# Side-chain swaps in a minibinder against a bacterial UPF0033 domain-containing protein

Target, a bacterial UPF0033 domain-containing protein: MRLTAEPAQTICDDTGQTYVVDAHLDVRGLICPAPALESLKATMALRPGQVLEIVGDWVESKFEVPAAILRPGFSILAILEDEESDLWKIYVRRDH

Starting minibinder: QYMSKKQIIKVIKDMMAEFGGTSKDLDELLSEFKNTEITKDNYSEKIIKAIDVFAKVVAKLAQ

All structures and binding outcomes here were estimated by computation, and none was measured.

## 1. S4M

The first variant swapped S4, in the binder's first helix, for methionine. The serine had no lasting contact with the target.

Predicted affinity increased greatly, and this variant became the reference. M4 rested against target P33, while binder Q7 gained contacts with target L30 and A34 and a hydrogen bond to the I31 backbone. Binder Q1, M15 and E18 lost some packing. The longer, nonpolar side chain probably helped seat this end of the helix.

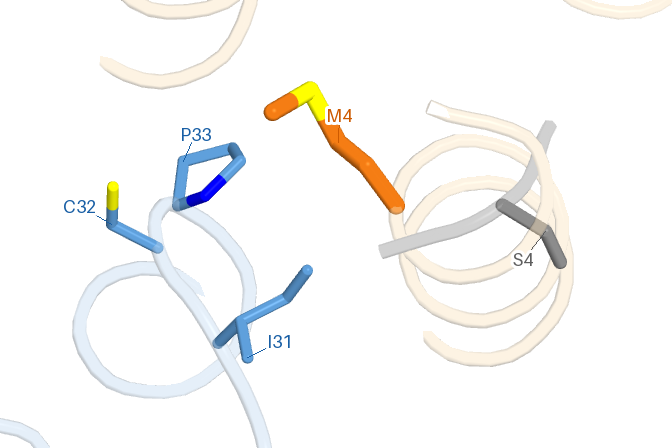
S4M beside target I31, C32 and P33, with the old side chain gray, the new one orange and target residues blue. Throughout, dashed lines are the polar contacts of just the one model drawn; the text follows the consensus of the predictions, so the two can differ.

## 2. S23E

S23, in a binder loop, had no regular partner on the target and became glutamate.

This variant was predicted to bind far worse than the reference. E23 found no partner either, but the binder lost the M4 contact with target P33 and the Q7 contacts with target L30 and I31. Why a distant swap disturbed them was unclear.

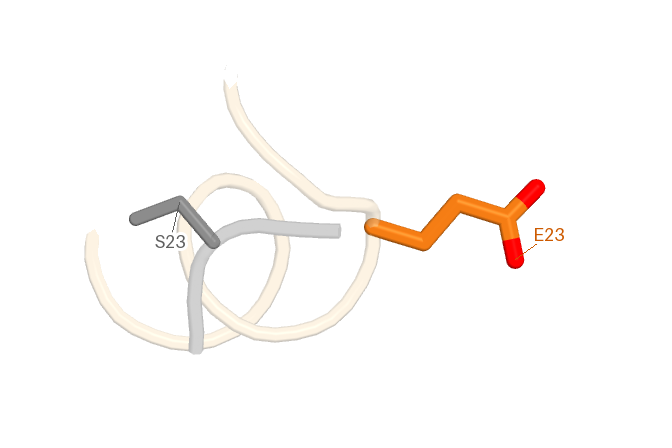
S23E, with no target residue near enough to draw.

## 3. I8T, D41G, I47R

Binder I8 touched target P33, and I47, in the third helix, touched target C32 and P33. The loop residue D41 made no consistent contact.

Together the swaps were expected to hurt badly. No reliable complex emerged, so there were no new contacts to inspect. Glycine may have loosened the binder's loop, but no swap was tested alone.

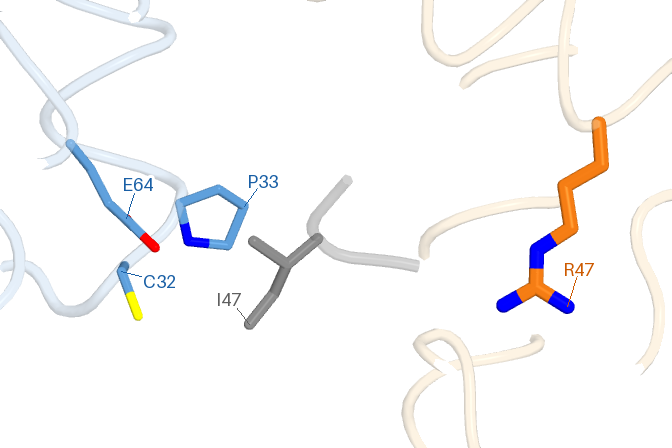
I47R overlaid on the reference pose, near target C32, P33 and E64.

## 4. F19G, I47F, F54R, A59G

All the swapped residues touched the target: F19 at M44, I47 at C32 and P33, F54 at L37 and L40, and A59 at P72.

Predicted affinity decreased sharply, and the binder's placement became uncertain. Arginine would bring charge to a leucine patch, and glycines remove packing and tend to weaken helices, so several causes were plausible.

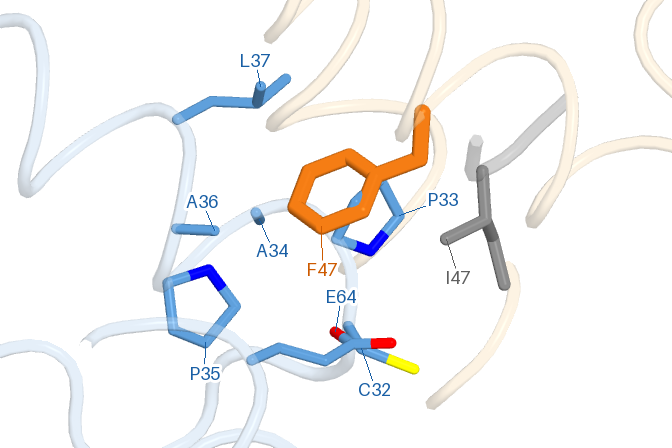
I47F overlaid on the reference pose, near target C32, P33, L37 and E64.

## 5. M15Q, I51Q, F54M

Binder M15 lay against target K41, I51 against target P33, A36 and A68, and F54 against target L37 and L40.

The combination was predicted to be very harmful and gave no dependable binding position. A polar glutamine at 51 may have suited its nonpolar surroundings poorly, though losing the ring at 54 could also have mattered.

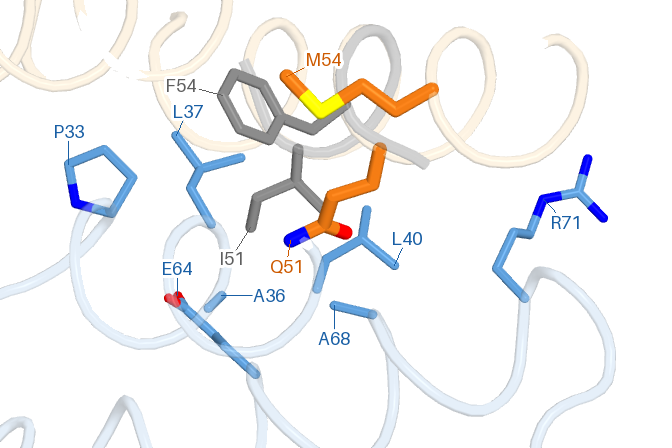
I51Q and F54M among target P33, A36, L37, L40 and A68.

## 6. K10R, A50L, F54L, A62K

Binder K10 had no stable partner. A50 touched target L37, F54 touched target L37 and L40, and A62 met target M44 and F74.

This variant was predicted to bind much worse, and could not be placed with confidence. Larger residues may have crowded the alanine sites, but their effects were entangled with the other swaps.

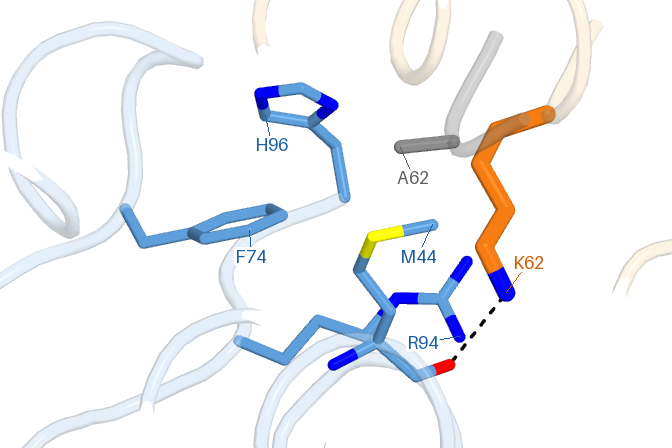
A62K near target M44, F74, R94 and H96.

## 7. F54L

Here F54, the binder's ring against target L37 and L40, was swapped for leucine alone.

Predicted affinity decreased steeply, again without a trustworthy complex. Leucine is also hydrophobic, so the size and flat shape of phenylalanine probably mattered. This swap could have been enough to explain the previous outcome.

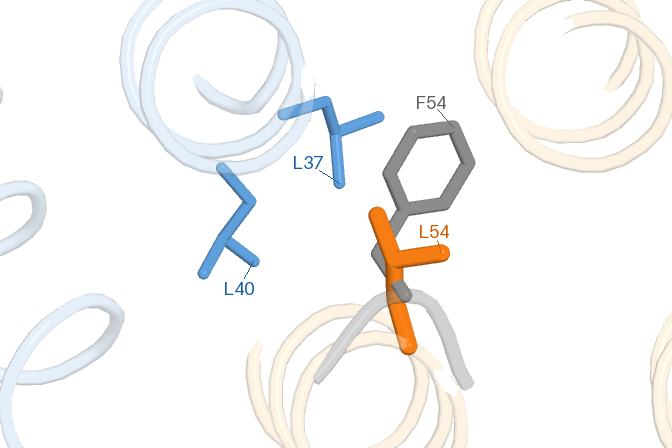
F54L beside target L37 and L40.

## 8. V11Y, D52Y, F54V, V58F

Binder V11 touched target L37 and E38, and D52 formed a salt bridge with target R71. F54 covered target L37 and L40, while V58 sat among target L40, M44, P72 and F74.

The set was expected to hurt considerably. Y11 hydrogen-bonded to target E38, and Y52 replaced the salt bridge with a hydrogen bond. However, V54 lost target L40, F58 lost target P72 and F74, and binder M4 and Q7 lost contacts too. Rearranging the bulk apparently spoiled the fit.

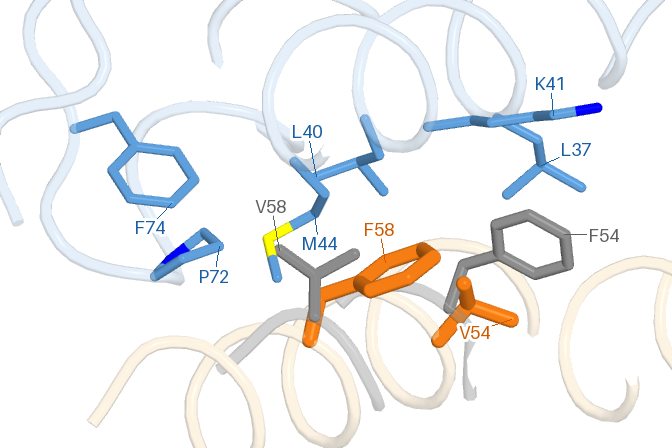
V58F and F54V near target L37, L40, M44, P72 and F74.

## 9. F19Y

This swap added a hydroxyl to F19, a first-helix residue resting on target M44.

The variant was predicted to bind worse. Y19 kept that contact and hydrogen-bonded to the M44 backbone, and a salt bridge to target K41 passed from binder E18 to D14. Binder M3 lost target I31, and A50 lost target L37. The new hydrogen bond may have come at the cost of packing elsewhere.

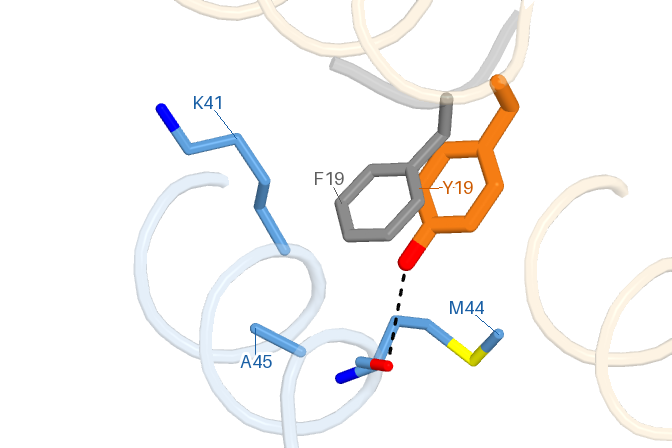
F19Y beside target K41, M44 and A45.

## 10. L61A

L61, near the end of the binder's third helix, only grazed target M44 and was shortened to alanine.

The swap was predicted to be highly harmful. A61 still brushed M44, but binder M3 lost target I31 and E18 lost its salt bridge to target K41. The local contacts did not explain so large an effect; leucine may have supported the binder's own fold.

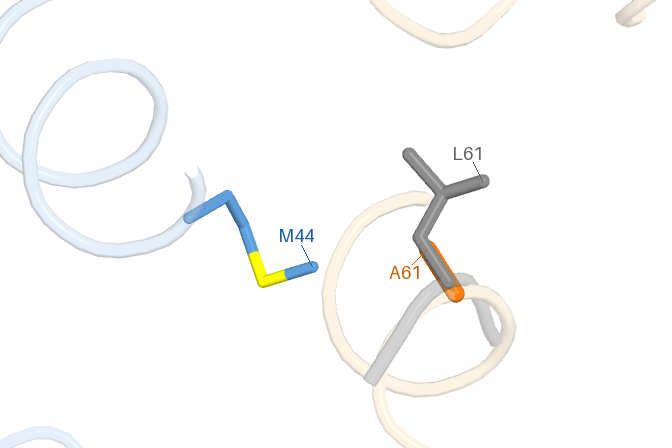
L61A beside target M44.

## 11. M3R, E18D, I47R

Binder M3 touched target I31, E18 paired with target K41, and I47 lay against target C32 and P33.

Predicted affinity increased, making this variant the new reference. R3 and D18 preserved the old contacts. R47 also kept its predecessor's packing and added a salt bridge to target E64, which binder I51 now touched too. Arginine's long stem and charged tip plausibly suited this boundary between nonpolar and acidic surface, although its share of the gain was not isolated. Evidently I47R had not been intolerable in itself in variant 3.

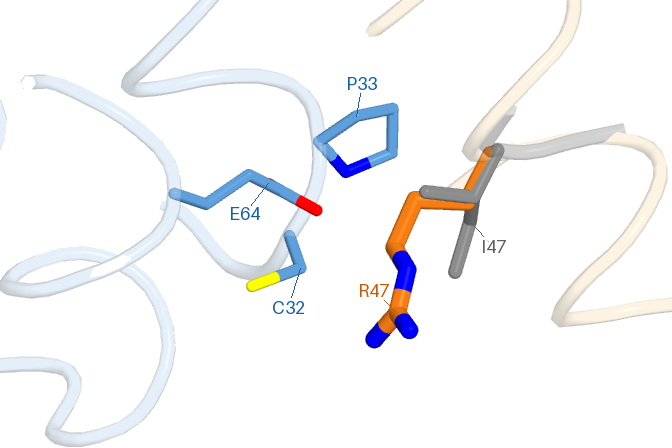
I47R beside target C32, P33 and E64.

## 12. Q1S, I8T, D14E, D27K

Binder Q1 and D27 had no persistent contacts. I8 touched target P33 and L37, while D14 lay against target K41, close to the like-charged E38.

These swaps were expected to help, and all were carried into the next reference. S1 skimmed target I31, T8 made lighter contact than isoleucine, E14 kept the same neighbours, and K27 remained unpaired. Binder Y43 gained a hydrogen bond to the target C32 backbone, while Q7 lost target A34 and F54 lost target L40. These mixed changes offered no clear explanation. With I8T also tolerated, D41G became the likeliest suspect in variant 3.

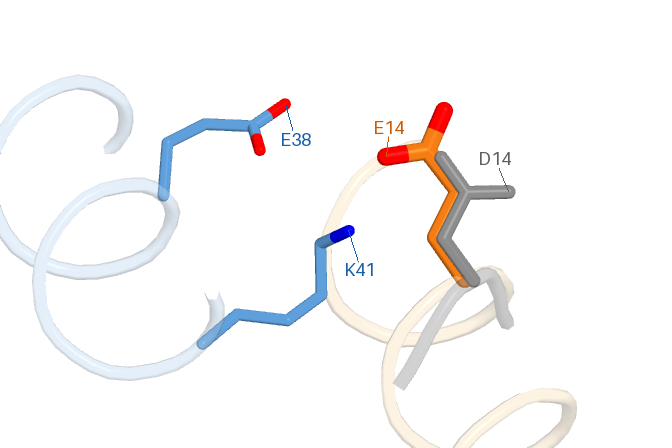
D14E near target E38 and K41.

## 13. V11W, I51M, F54W

Binder V11 and F54 both touched target L37, with V11 also reaching E38. I51 nestled among target P33, A36, E64 and A68.

Predicted affinity decreased greatly, and no convincing arrangement was found. The tryptophans may have been too bulky to share L37, a reminder that more hydrophobic surface need not fit better.

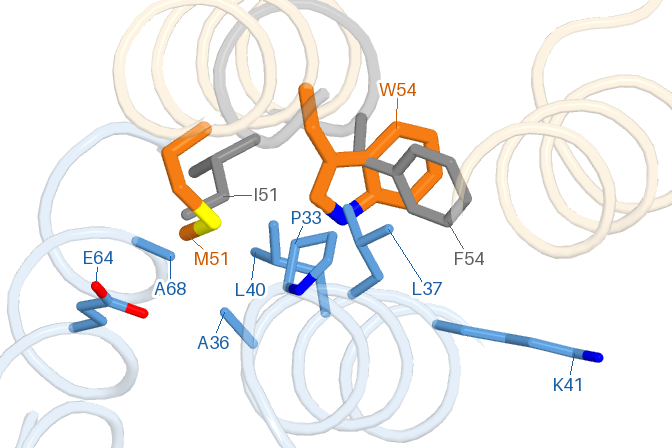
I51M and F54W among target P33, A36, L37, L40 and A68.

## 14. R47E, D52S, A62K

In the reference, binder R47 formed salt bridges with target E60 and E64, and D52 with target R71. A62 touched target M44, F74 and H96.

The variant was predicted to bind far worse and adopted a different pose. Binder E47 paired with the target's own K62, close to the like-charged target E81, while the new serine and lysine had no steady partners. Reversing one charge and removing another probably undermined the original orientation.

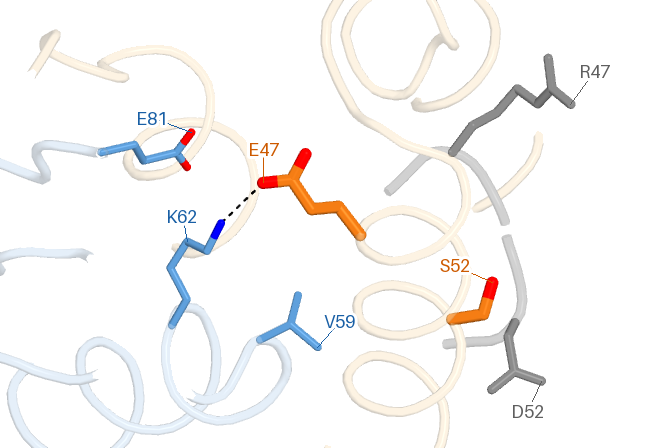
R47E and D52S in the variant's pose, with target V59, K62 and E81.

## 15. R3L, V11N, M15E

Along the first helix, R3 touched target I31 and hydrogen-bonded to the G29 backbone, V11 met target L37 and E38, and M15 met target K41.

The swaps were expected to hurt severely, and the modelled complex was unreliable. Leucine cannot form that side-chain hydrogen bond, and polar residues at 11 and 15 may have weakened the helix's nonpolar face.

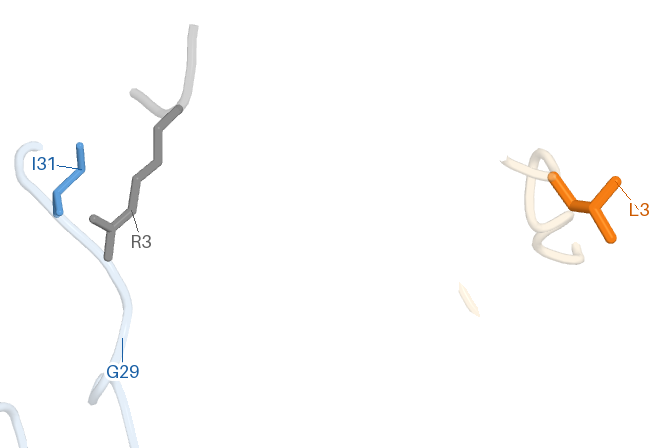
R3L overlaid on the reference pose, near target G29 and I31.

## 16. E14R

This swap reversed the charge of binder E14, which lay against target K41 and near the acidic E38.

It was predicted to be harmless, with no clear gain, so the reference stayed. R14 formed a salt bridge with E38 and still touched K41. With both charges nearby on the target, the swap may simply have traded one attraction and repulsion for another.

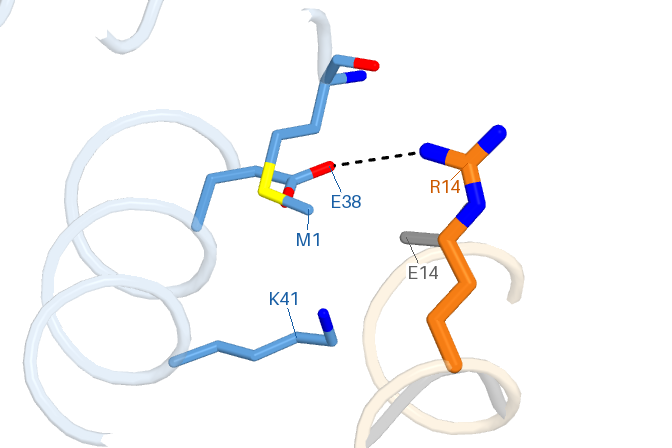
E14R near target E38 and K41.

## 17. T8I, S31E, A55I

Binder T8 lightly touched target P33 and L37, S31 had no lasting contact, and A55 sat against target R71.

Predicted affinity decreased markedly, leaving no credible pose. Earlier references had accommodated isoleucine at 8, so crowding at 55 or an indirect effect of E31 seemed more likely.

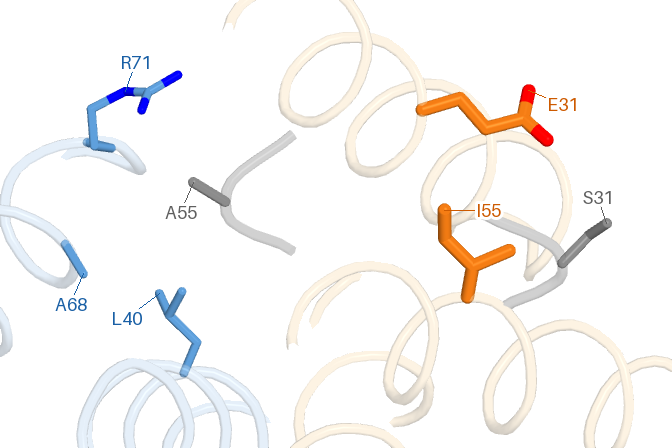
A55I and S31E overlaid on the reference pose, with target L40, A68 and R71.

## 18. V11R, E14Y, F19W, D52Q

Binder V11 touched target L37 and E38, E14 and F19 touched target K41, and F19 also reached target M44. D52 paired with target R71.

This combination was predicted to be very harmful, with no well-defined complex. Added bulk along the first helix or the removal of the D52 charge could have been responsible.

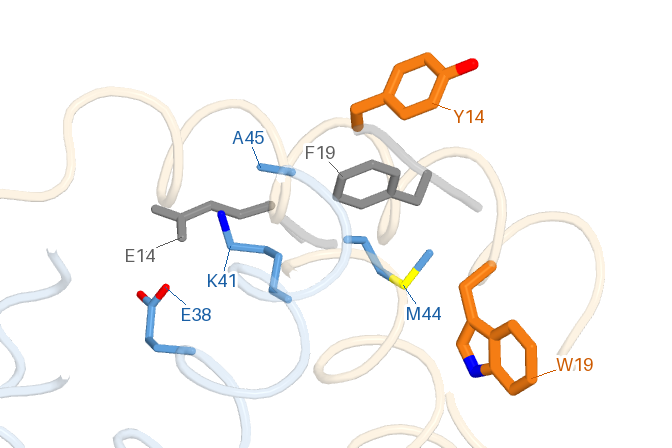
F19W and E14Y overlaid on the reference pose, near target E38, K41, M44 and A45.

## What the predictions favor

The best design was variant 12, predicted to bind far better than the start. It carried Q1S, M3R, S4M, I8T, D14E, E18D, D27K and I47R.

Final sequence: SYRMKKQTIKVIKEMMADFGGTSKDLKELLSEFKNTEITKDNYSEKRIKAIDVFAKVVAKLAQ

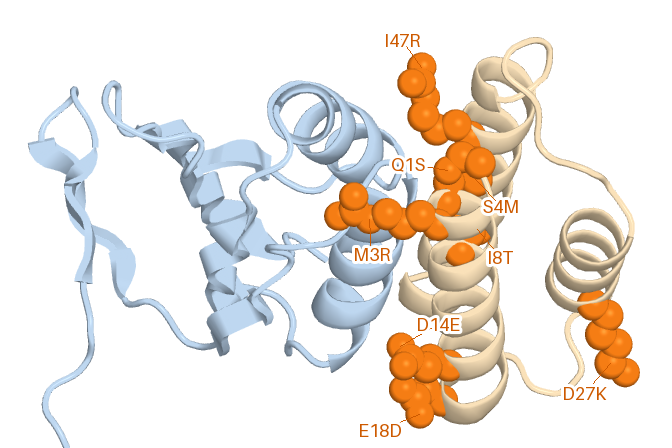
The final complex, with the target pale blue, the binder pale orange and the changed side chains as orange spheres.

The predictions favor a close nonpolar fit from the binder's first and third helices. Single swaps supported methionine at 4 against target P33, phenylalanine at 54 against target L37, phenylalanine at 19 against target M44, and leucine at 61. Binder V11, M15, I51 and V58 and the alanines at 50, 55, 59 and 62 completed this surface, though they were changed only in groups.

Around it, the favored design placed R47 by target E60 and E64, D52 by target R71, and D18 by target K41. Binder R3, Q7 and Y43 hydrogen-bonded to the backbone of the target's G29–C32 loop. Position 14 accepted either charge.

The predictions argue against replacing F54, trimming L61, or combining bulky or polar swaps across the packed face. They also argue against assuming that an extra hydrogen bond will help, or that a loop residue without contacts, such as binder S23, is free to change.